# Designing a minibinder against a LuxR family transcriptional regulator

Target sequence: MQTGSSFGQPAGQRSGSTGRATGPDPVATYVYAGDPISQAGVISQLRQRAEIRVVDAEHLGEAVVAVVVADGLTDEVLRVLRALQRGSIPRTVLVARVIDDSTLVAAAEAGVGGLLRRGDATPDSLARAILRVAAGEGEVPPDLLGRLLGQVGRLQRQVLAPRGLAFSGLSDREAEVLKLVANGHDTAEIAGRLSYSQRTVKNILHDVTTRLQLRNRSHAVAYAVREGLI

Starting binder: DDDDDDEFRAFLRSSRRFFREYREFLRKFEKILEEDDDDDDDPEGRLLRRALDILRMVGRALQSRFRRELARRRRRRRRR

The two are predicted to dock like this:
């Protein structure tokens, strides 16, 4: 039925069967790194956060989230990610130095819930990613999310649409506004054509760009055209 | 602010509709893969699994961003 049972679950109680949610207790976190200096550095940053409890390999069964630190997704790192996903720690955060498109797809295939670039890793950002992933949410840098959406668009045209699995991500109202932007209309013209206020048109564009992690209206138009949504 | 309340409600409705449709889309997708008893290296099946994995990552990231934006809009409504 569900292979990723935690996705789509709202916040609140994550454990519906037996135990406590992660609310008052620190999130038990295991750290894997290919080198001892990286491992010690990440552990040191996490120990600055009361909401995180670092566990070692002997207590792996207690871990809720695993943080995997790597330069890239080598075969060894992929094996670790897959073993964690199939085992007792299906929720992972990858901290990587280099993330290209093939790495990004591999991380998604390995079920990685959070992605951080190593240069962006701080006690705050690590803790935030761990807590979000523990709650069944995700953390992906905005530019990488845009690249993932591009991958979805290619798959939609090739595989999903022929099978009737279309997902637009835009309401009819949003698609109409973006079509008019793509045709060169300004906010006043769009408002007039659709019988909206100019404020309403600006808010629709802001909501779409915010929801889909797009930089601006031109990016939203390019995304919608690229994905066949308009 | 009536306009701010209307826009906040529209944001909530649009976002809830988006995630409801998204979850239903993923559920249909998962059923197709479960009914596929083909355990060979079917290229189309591999593409479908890749698409599902990418969509799961995207959905989780978007949900996180939605929660941040909701919190931001709630703060703006309270600063009146």
């Amino acid at each position: 039925m569900q292979t990723g049972s935690s996705f789509g679950q709202p916040a609140g109680q994550r454990s519906g069967s037996t135990g406590r949610a992660t609310g008052p207790d620190p999130v038990a976190t295991y750290v894997y790194a290919g080198d001892p200096i990286s491992q010690a550095g990440v552990i040191s940053q996490l120990r600055q956060r009361a909401e995180i409890r670092v566990v070692d390999a002997e207590h792996l069964g207690e871990a809720v989230v695993a943080v995997v630190v790597a330069d890239g997704l080598t075969d060894e790192v992929l094996r670790v990610l897959r073993a964690l996903q199939r085992g007792s720690i299906p929720r992972t955060v990858l901290v990587a130095r280099v993330i290209d498109d093939s790495t990004l797809v591999a991380a998604a295939e390995a079920g990685v819930g959070g992605l951080l670039r190593r240069g962006d890793a701080t006690p705050d950002s690590l803790a935030r990613a761990i807590l979000r992933v523990a709650a069944g949410e995700g953390e992906v840098p905005p530019d990488l999310l845009g690249r993932l959406l591009g991958q979805v668009g290619r798959l939609q045209r090739q595989v999903l649409a022929p099978r009737g699995l279309a997902f637009s991500g835009l309401s009819d109202r949003e698609a109409e506004v973006l079509k008019l932007v793509a045709n060169g209309h300004d906010t006043a013209e769009i408002a007039g054509r659709l019988s909206y206020s100019q404020r309403t048109v600006k808010n629709i564009l802001h909501d779409v760009t915010t929801r889909l992690q797009l930089r601006n209206r031109s990016h939203a138009v390019a995304y919608a055209v690229r994905e066949g949504l308009i | 602010d009536d306009d701010d309340d209307d826009e906040f409600r529209a944001f909530l409705r649009s976002s809830r509709r988006f995630f409801r449709e998204y979850r239903e889309f993923l559920r249909k997708f998962e059923k197709i893969l479960e009914e596929d008893d083909d355990d060979d290296d079917d290229p189309e099946g591999r593409l479908l699994r890749r698409a599902l994995d990418i969509l799961r990552m995207v959905g989780r990231a978007l949900q996180s961003r939605f929660r941040r934006e909701l919190a931001r809009r709630r703060r703006r409504r309270r600063r009146r």

Every structure and binding outcome here is a computational prediction, not a measurement.

## Design 1: L62W, S64Y, R73H

Binder L62 rests on target L145, S64 hydrogen-bonds to target G138's backbone, and R73 pairs with target D207. How should the swapped design compare with the start?

Result: Binding is likely impaired. The model cannot place the binder reliably; perhaps the two large aromatics crowd the interface.

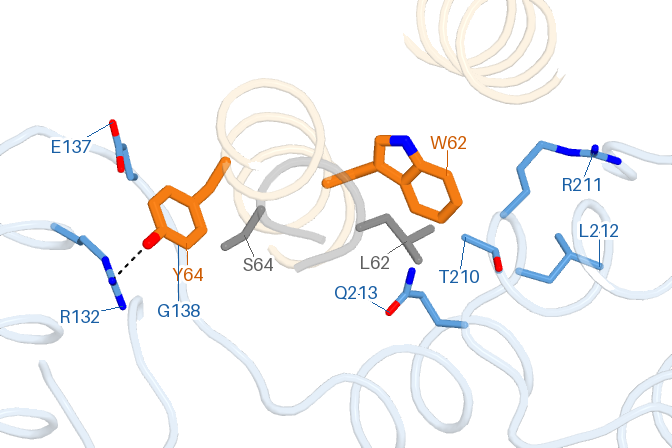
S64Y and L62W near target G138 and R211, with old side chains gray, new ones orange and target residues blue. These views use one predicted model apiece and draw its polar contacts as dashes; the discussion ignores those that don't recur across predictions.

## Design 2: F29V, R56N, R68E

Binder F29 touches target L160 and L165, R56 lacks a steady partner, and R68 pairs with target E139 beside positive R132. After these swaps, is binding more or less avid?

Result: More avid, the prediction suggests, making this the running best. V29 loses most contact, but E68 salt-bridges to target R132. Turning repulsion into attraction may outweigh sitting near negative E139.

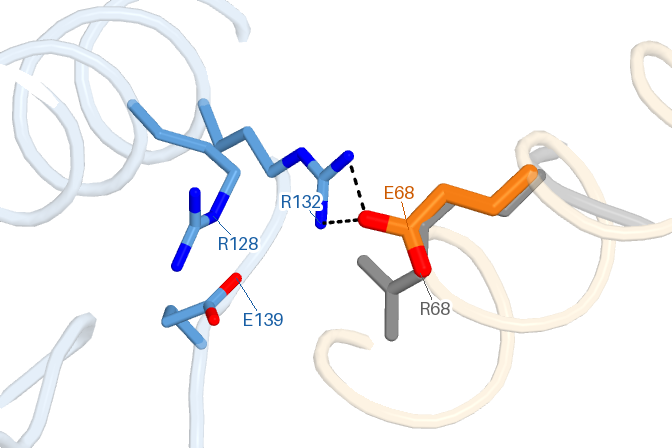
R68E near target R132 and E139.

## Design 3: E7S, F18M, L47M

Binder E7 touches target N203, F18 lies against target F167, G169, R211 and L212, and L47 meets target V159. Is this variant stronger or weaker than the running best?

Result: Predicted weaker. M47 keeps its partner, but S7 loses contact and M18 only grazes target L212, probably loosening the binder's first helix.

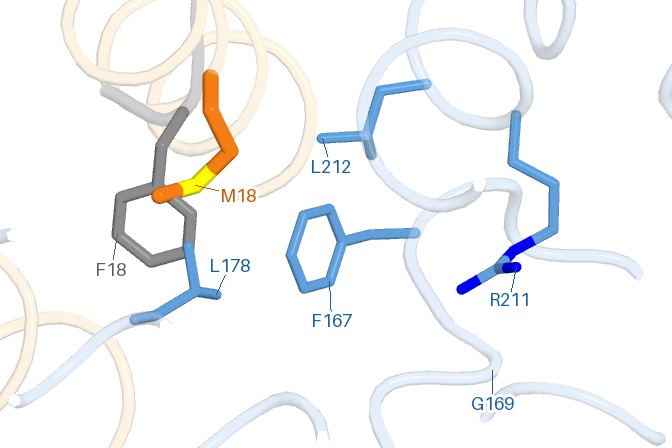
F18M near target F167, R211 and L212.

## Design 4: R13Q, A61D, R73Y

Binder R13 has no steady contact, A61 sits against target V140 and L145, and R73 bonds with target H206 and D207. Which way does binding move?

Result: Sharply downward in the prediction, with no dependable pose. Forcing aspartate against hydrophobic side chains could be costly, as could removing R73's salt bridge.

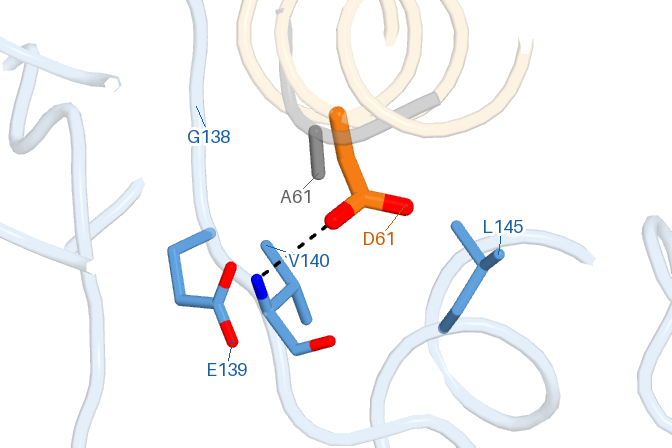
A61D near target V140 and L145.

## Design 5: F18H, S64G, F66Y

Binder F18 occupies its patch around target F167, S64 hydrogen-bonds to target E137 and G138, and F66 touches target R211. Suppose all three were swapped: what would happen?

Result: Binding is expected to weaken. H18 retains only target F167, G64 makes scant contact and Y66 disengages. Any of these losses could contribute.

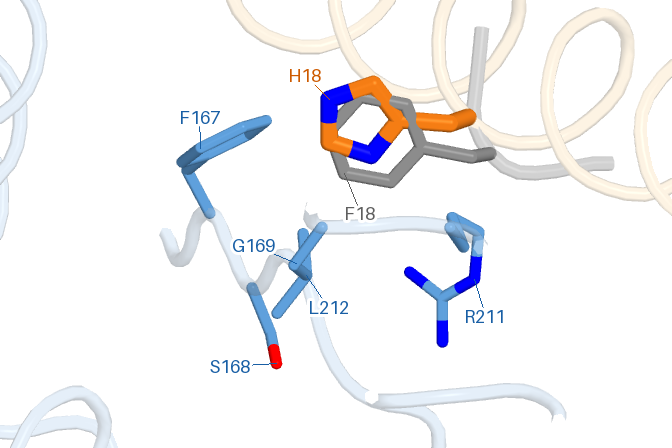
F18H near target F167 and R211.

## Design 6: S14R, A61V, L62E

Binder S14 brushes target E174 and R211, A61 contacts target V140 and L145, and L62 skims target L145, R211 and Q213. How well does the variant bind?

Result: Better than before, by prediction, and the swaps are kept. The binder repositions, with V61 against target G138, E139 and V140. New salt bridges, from R14 to target D172 and E62 to target R173, plausibly help.

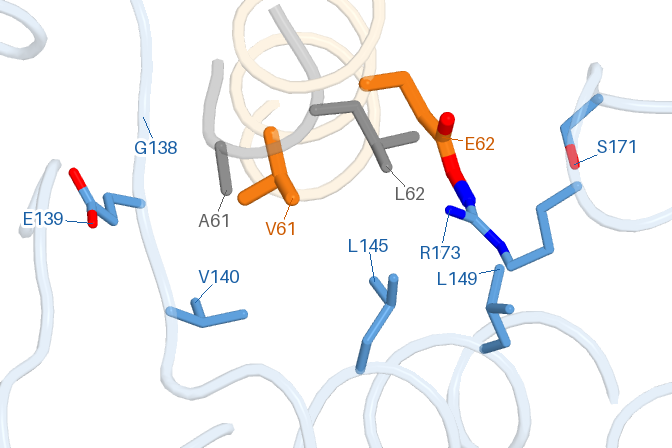
A61V and L62E near target V140 and R173.

## Design 7: R14Y, L55Y, Q63E

Binder R14 pairs with target D172, L55 touches target V152, and Q63 grazes target E137. What is expected relative to the running best?

Result: Binding is likely much impaired. Y55 adds target L160 and F167, but Y14 disengages, E63 faces negative target E137, and the binder shifts, breaking E62's salt bridge. Poorer charge matching may be responsible.

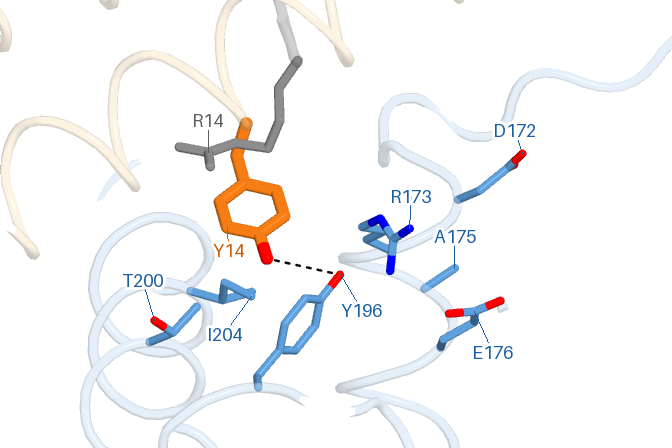
R14Y near target D172 and E176.

## Design 8: F18Y, E30V, L55I

Binder F18 contacts target F167, L170 and S171, E30 has no steady partner, and L55 meets target V152. Does the variant bind more or less avidly?

Result: Far less avidly, the model suggests. No reliable pose emerges, so contacts cannot explain the drop.

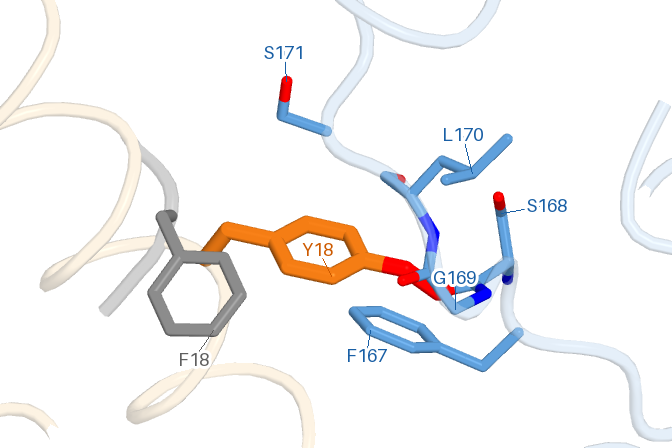
F18Y near target F167, L170 and S171.

## Design 9: F18H, Y22F, R65D

Binder F18 and Y22 share target F167, while R65 hydrogen-bonds to target Y196 near R173. Is the variant a stronger or weaker binder?

Result: Weaker, as modelled. Both rings keep their partners. D65 pairs with target R173 while E62 loses that bridge, so the two acids may compete.

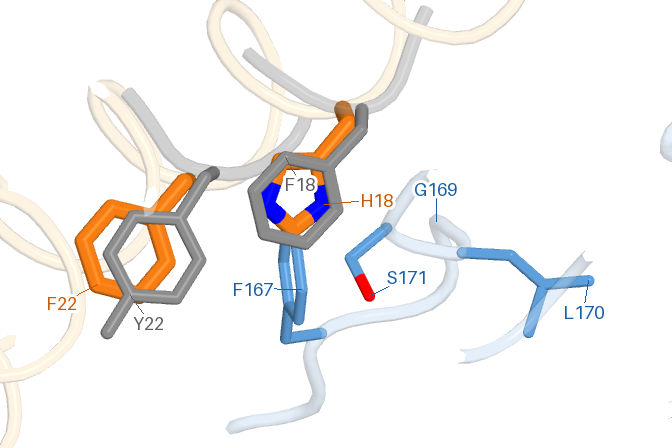
F18H and Y22F near target F167 and L170.

## Design 10: S15T, F18I

Binder S15 brushes target D172, and F18 rests on target F167, L170 and S171. In which direction does binding change?

Result: Predicted binding falls steeply. Neither new residue holds contact, and the shifted binder loses its grip on target D172. Both side chains branch near the backbone, which may unsettle the helix.

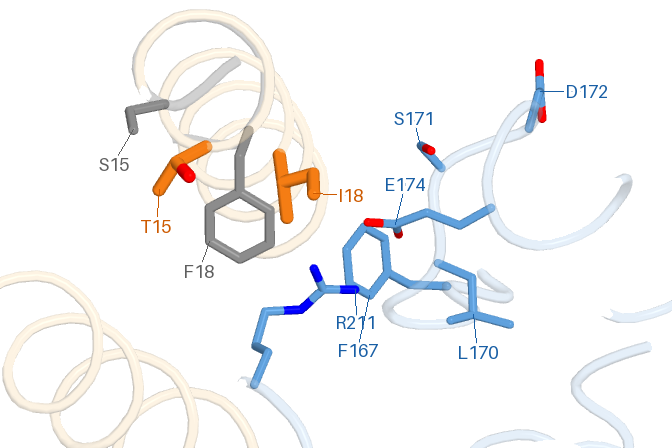
F18I and S15T near target F167 and D172.

## Design 11: M57L, R65N

Binder M57 touches target A107, A108 and L148; R65 contacts target L145 and Y196 beside positive R173. What would these swaps do?

Result: Binding is expected to improve, and both carry forward. L57 nestles among target A108, G113, V140 and L148, while N65 makes little contact. Better hydrophobic fit or relieved repulsion could explain the gain.

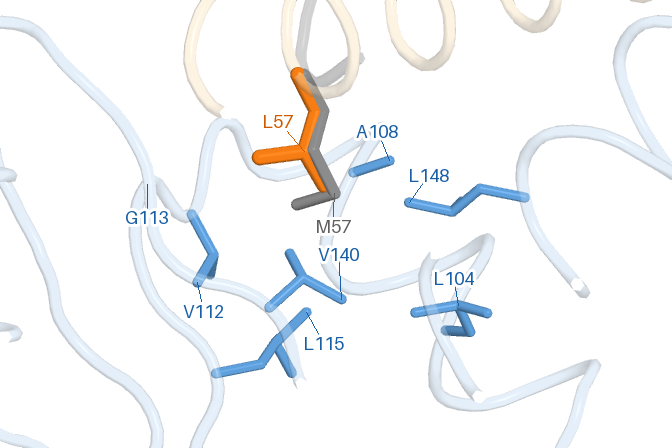
M57L near target A108, V140 and L148.

## Design 12: D3E, F18H, V58I

Binder D3 lacks steady contact, F18 still touches target F167, L170 and S171, and V58 meets target L148 and L149. How well does this design bind?

Result: Better than before in the model, becoming the running best. E3 pairs with target R199, H18 hydrogen-bonds to target R211, and the larger I58 adds target L145. Binder R14 switches to target D207. F18H appeared in two losing designs, so its value may depend on its neighbours.

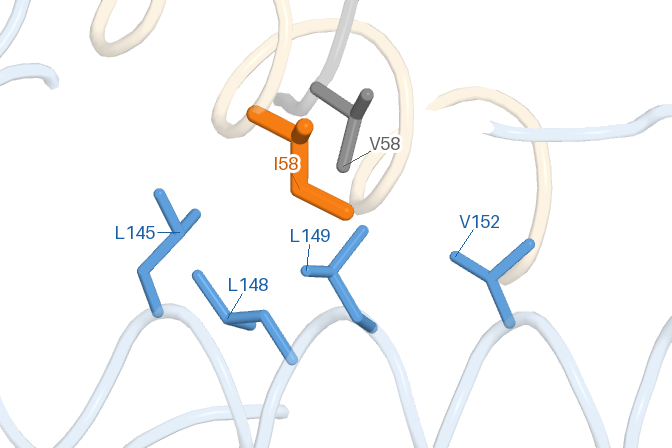
V58I near target L145, L148 and L149.

## Design 13: F25W, Q63Y, S64H

Binder F25 covers target L160 and L165 through F167, Q63 skims target E137, and S64 hydrogen-bonds to target E137 and G138. How should binding compare with the running best?

Result: Likely much impaired. W25 keeps most partners and Y63 reaches target F7, but H64 lacks the bond to target G138, and E68's bridge to target R132 breaks. Added bulk may disrupt this polar patch.

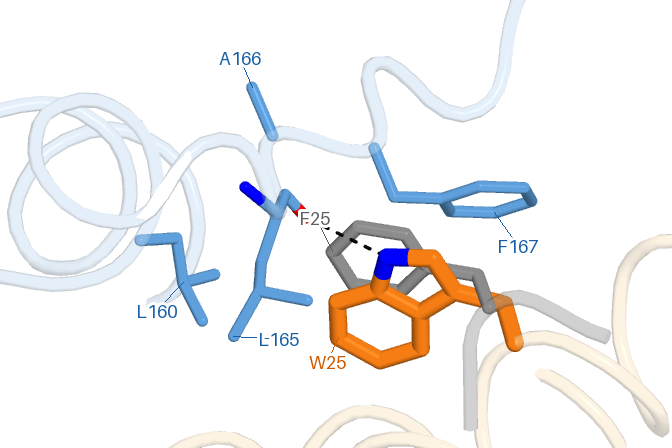
F25W near target L160, L165 and F167.

## Design 14: F19H, Y22P, L47Y

Binder F19 has no steady partner, Y22 touches target F167, and L47 meets target L155 and V159. Is binding more or less avid afterward?

Result: Far less avid, by prediction, with no trustworthy placement. Proline may break the first helix, and tyrosine may overfill leucine's space.

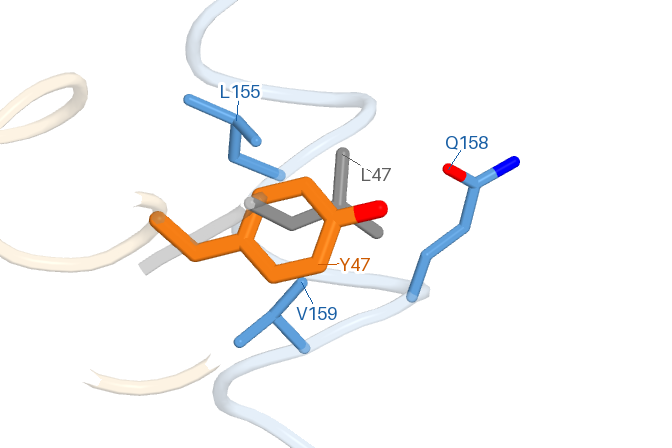
L47Y near target L155 and V159.

## Design 15: V29L, D53A, L55Y

Binder V29 grazes target L160 and L165, D53 touches target E109, and L55 contacts target V152 and F167. Is the variant stronger or weaker?

Result: Predicted stronger, so the swaps stay. L29 still makes little contact, A53 removes a negative charge beside target E109, and Y55 reaches target L160 and hydrogen-bonds to F167's backbone. The latter two swaps plausibly help, although L55Y did not rescue design 7.

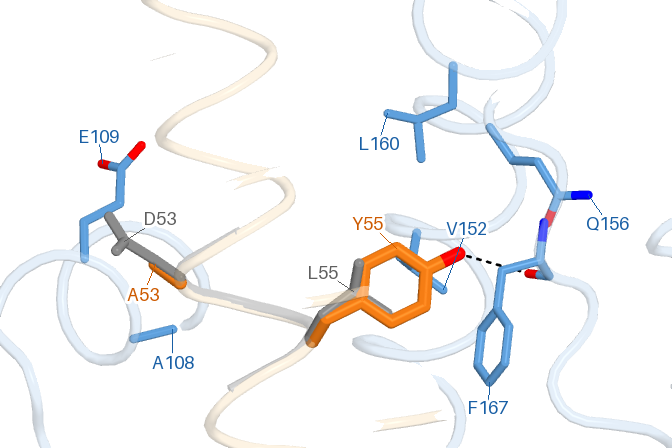
L55Y and D53A near target E109, L160 and F167.

## Design 16: E21Y, E44F, E62N

Binder E21 brushes target F167, while E44 and E62 salt-bridge to target R163 and R211, respectively. Which way does binding go?

Result: Downward, as computed. Y21 remains peripheral, F44 lies against target V159, R163 and L165, and N62 touches target Q213. These contacts apparently cannot replace the lost salt bridges.

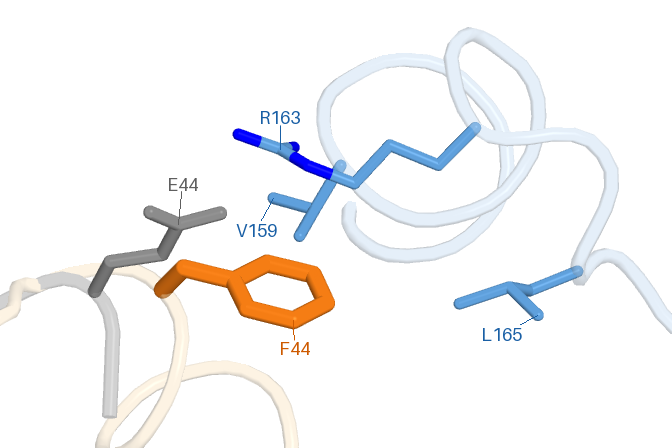
E44F near target V159, R163 and L165.

## What does this target want from a binder?

Design 15 is the overall best, predicted to bind far better than the start.

Final binder: DDEDDDEFRAFLRRSRRHFREYREFLRKLEKILEEDDDDDDDPEGRLLRRALAIYNLIGRVEQSNFREELARRRRRRRRR

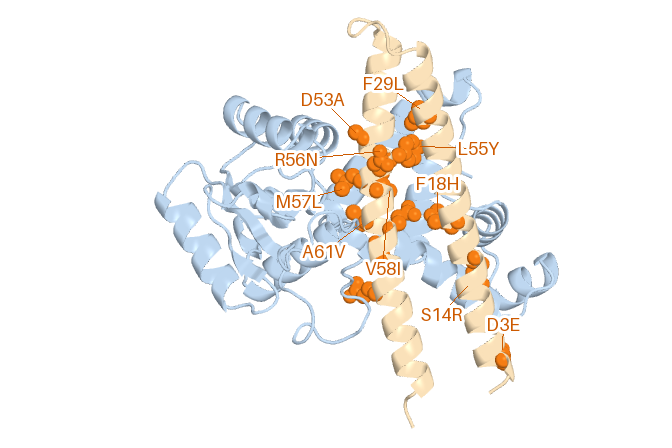
The final complex, with the target pale blue, the binder pale orange and side chains changed from the start as orange spheres.

The predictions favor a hydrophobic core on the binder's second helix: aliphatic L57, I58 and V61 against target V140, L145 and L148, with L47 on target L155 and V159. The binder's aromatic Y22, F25 and Y55 gather around target F167.

Around this core, they favor complementary polar groups. Binder E44, E62 and E68 pair with target R163, R211 and R132, respectively, and binder R14 and R73 with target D207. Small S64 hydrogen-bonds to target G138's backbone, and H18 to target R211.

Designs fare worse with aspartate at binder position 61, proline at 22, replacements for S64, or methionine, tyrosine or isoleucine at 18. Because swaps always come in groups, each single-position preference remains an inference.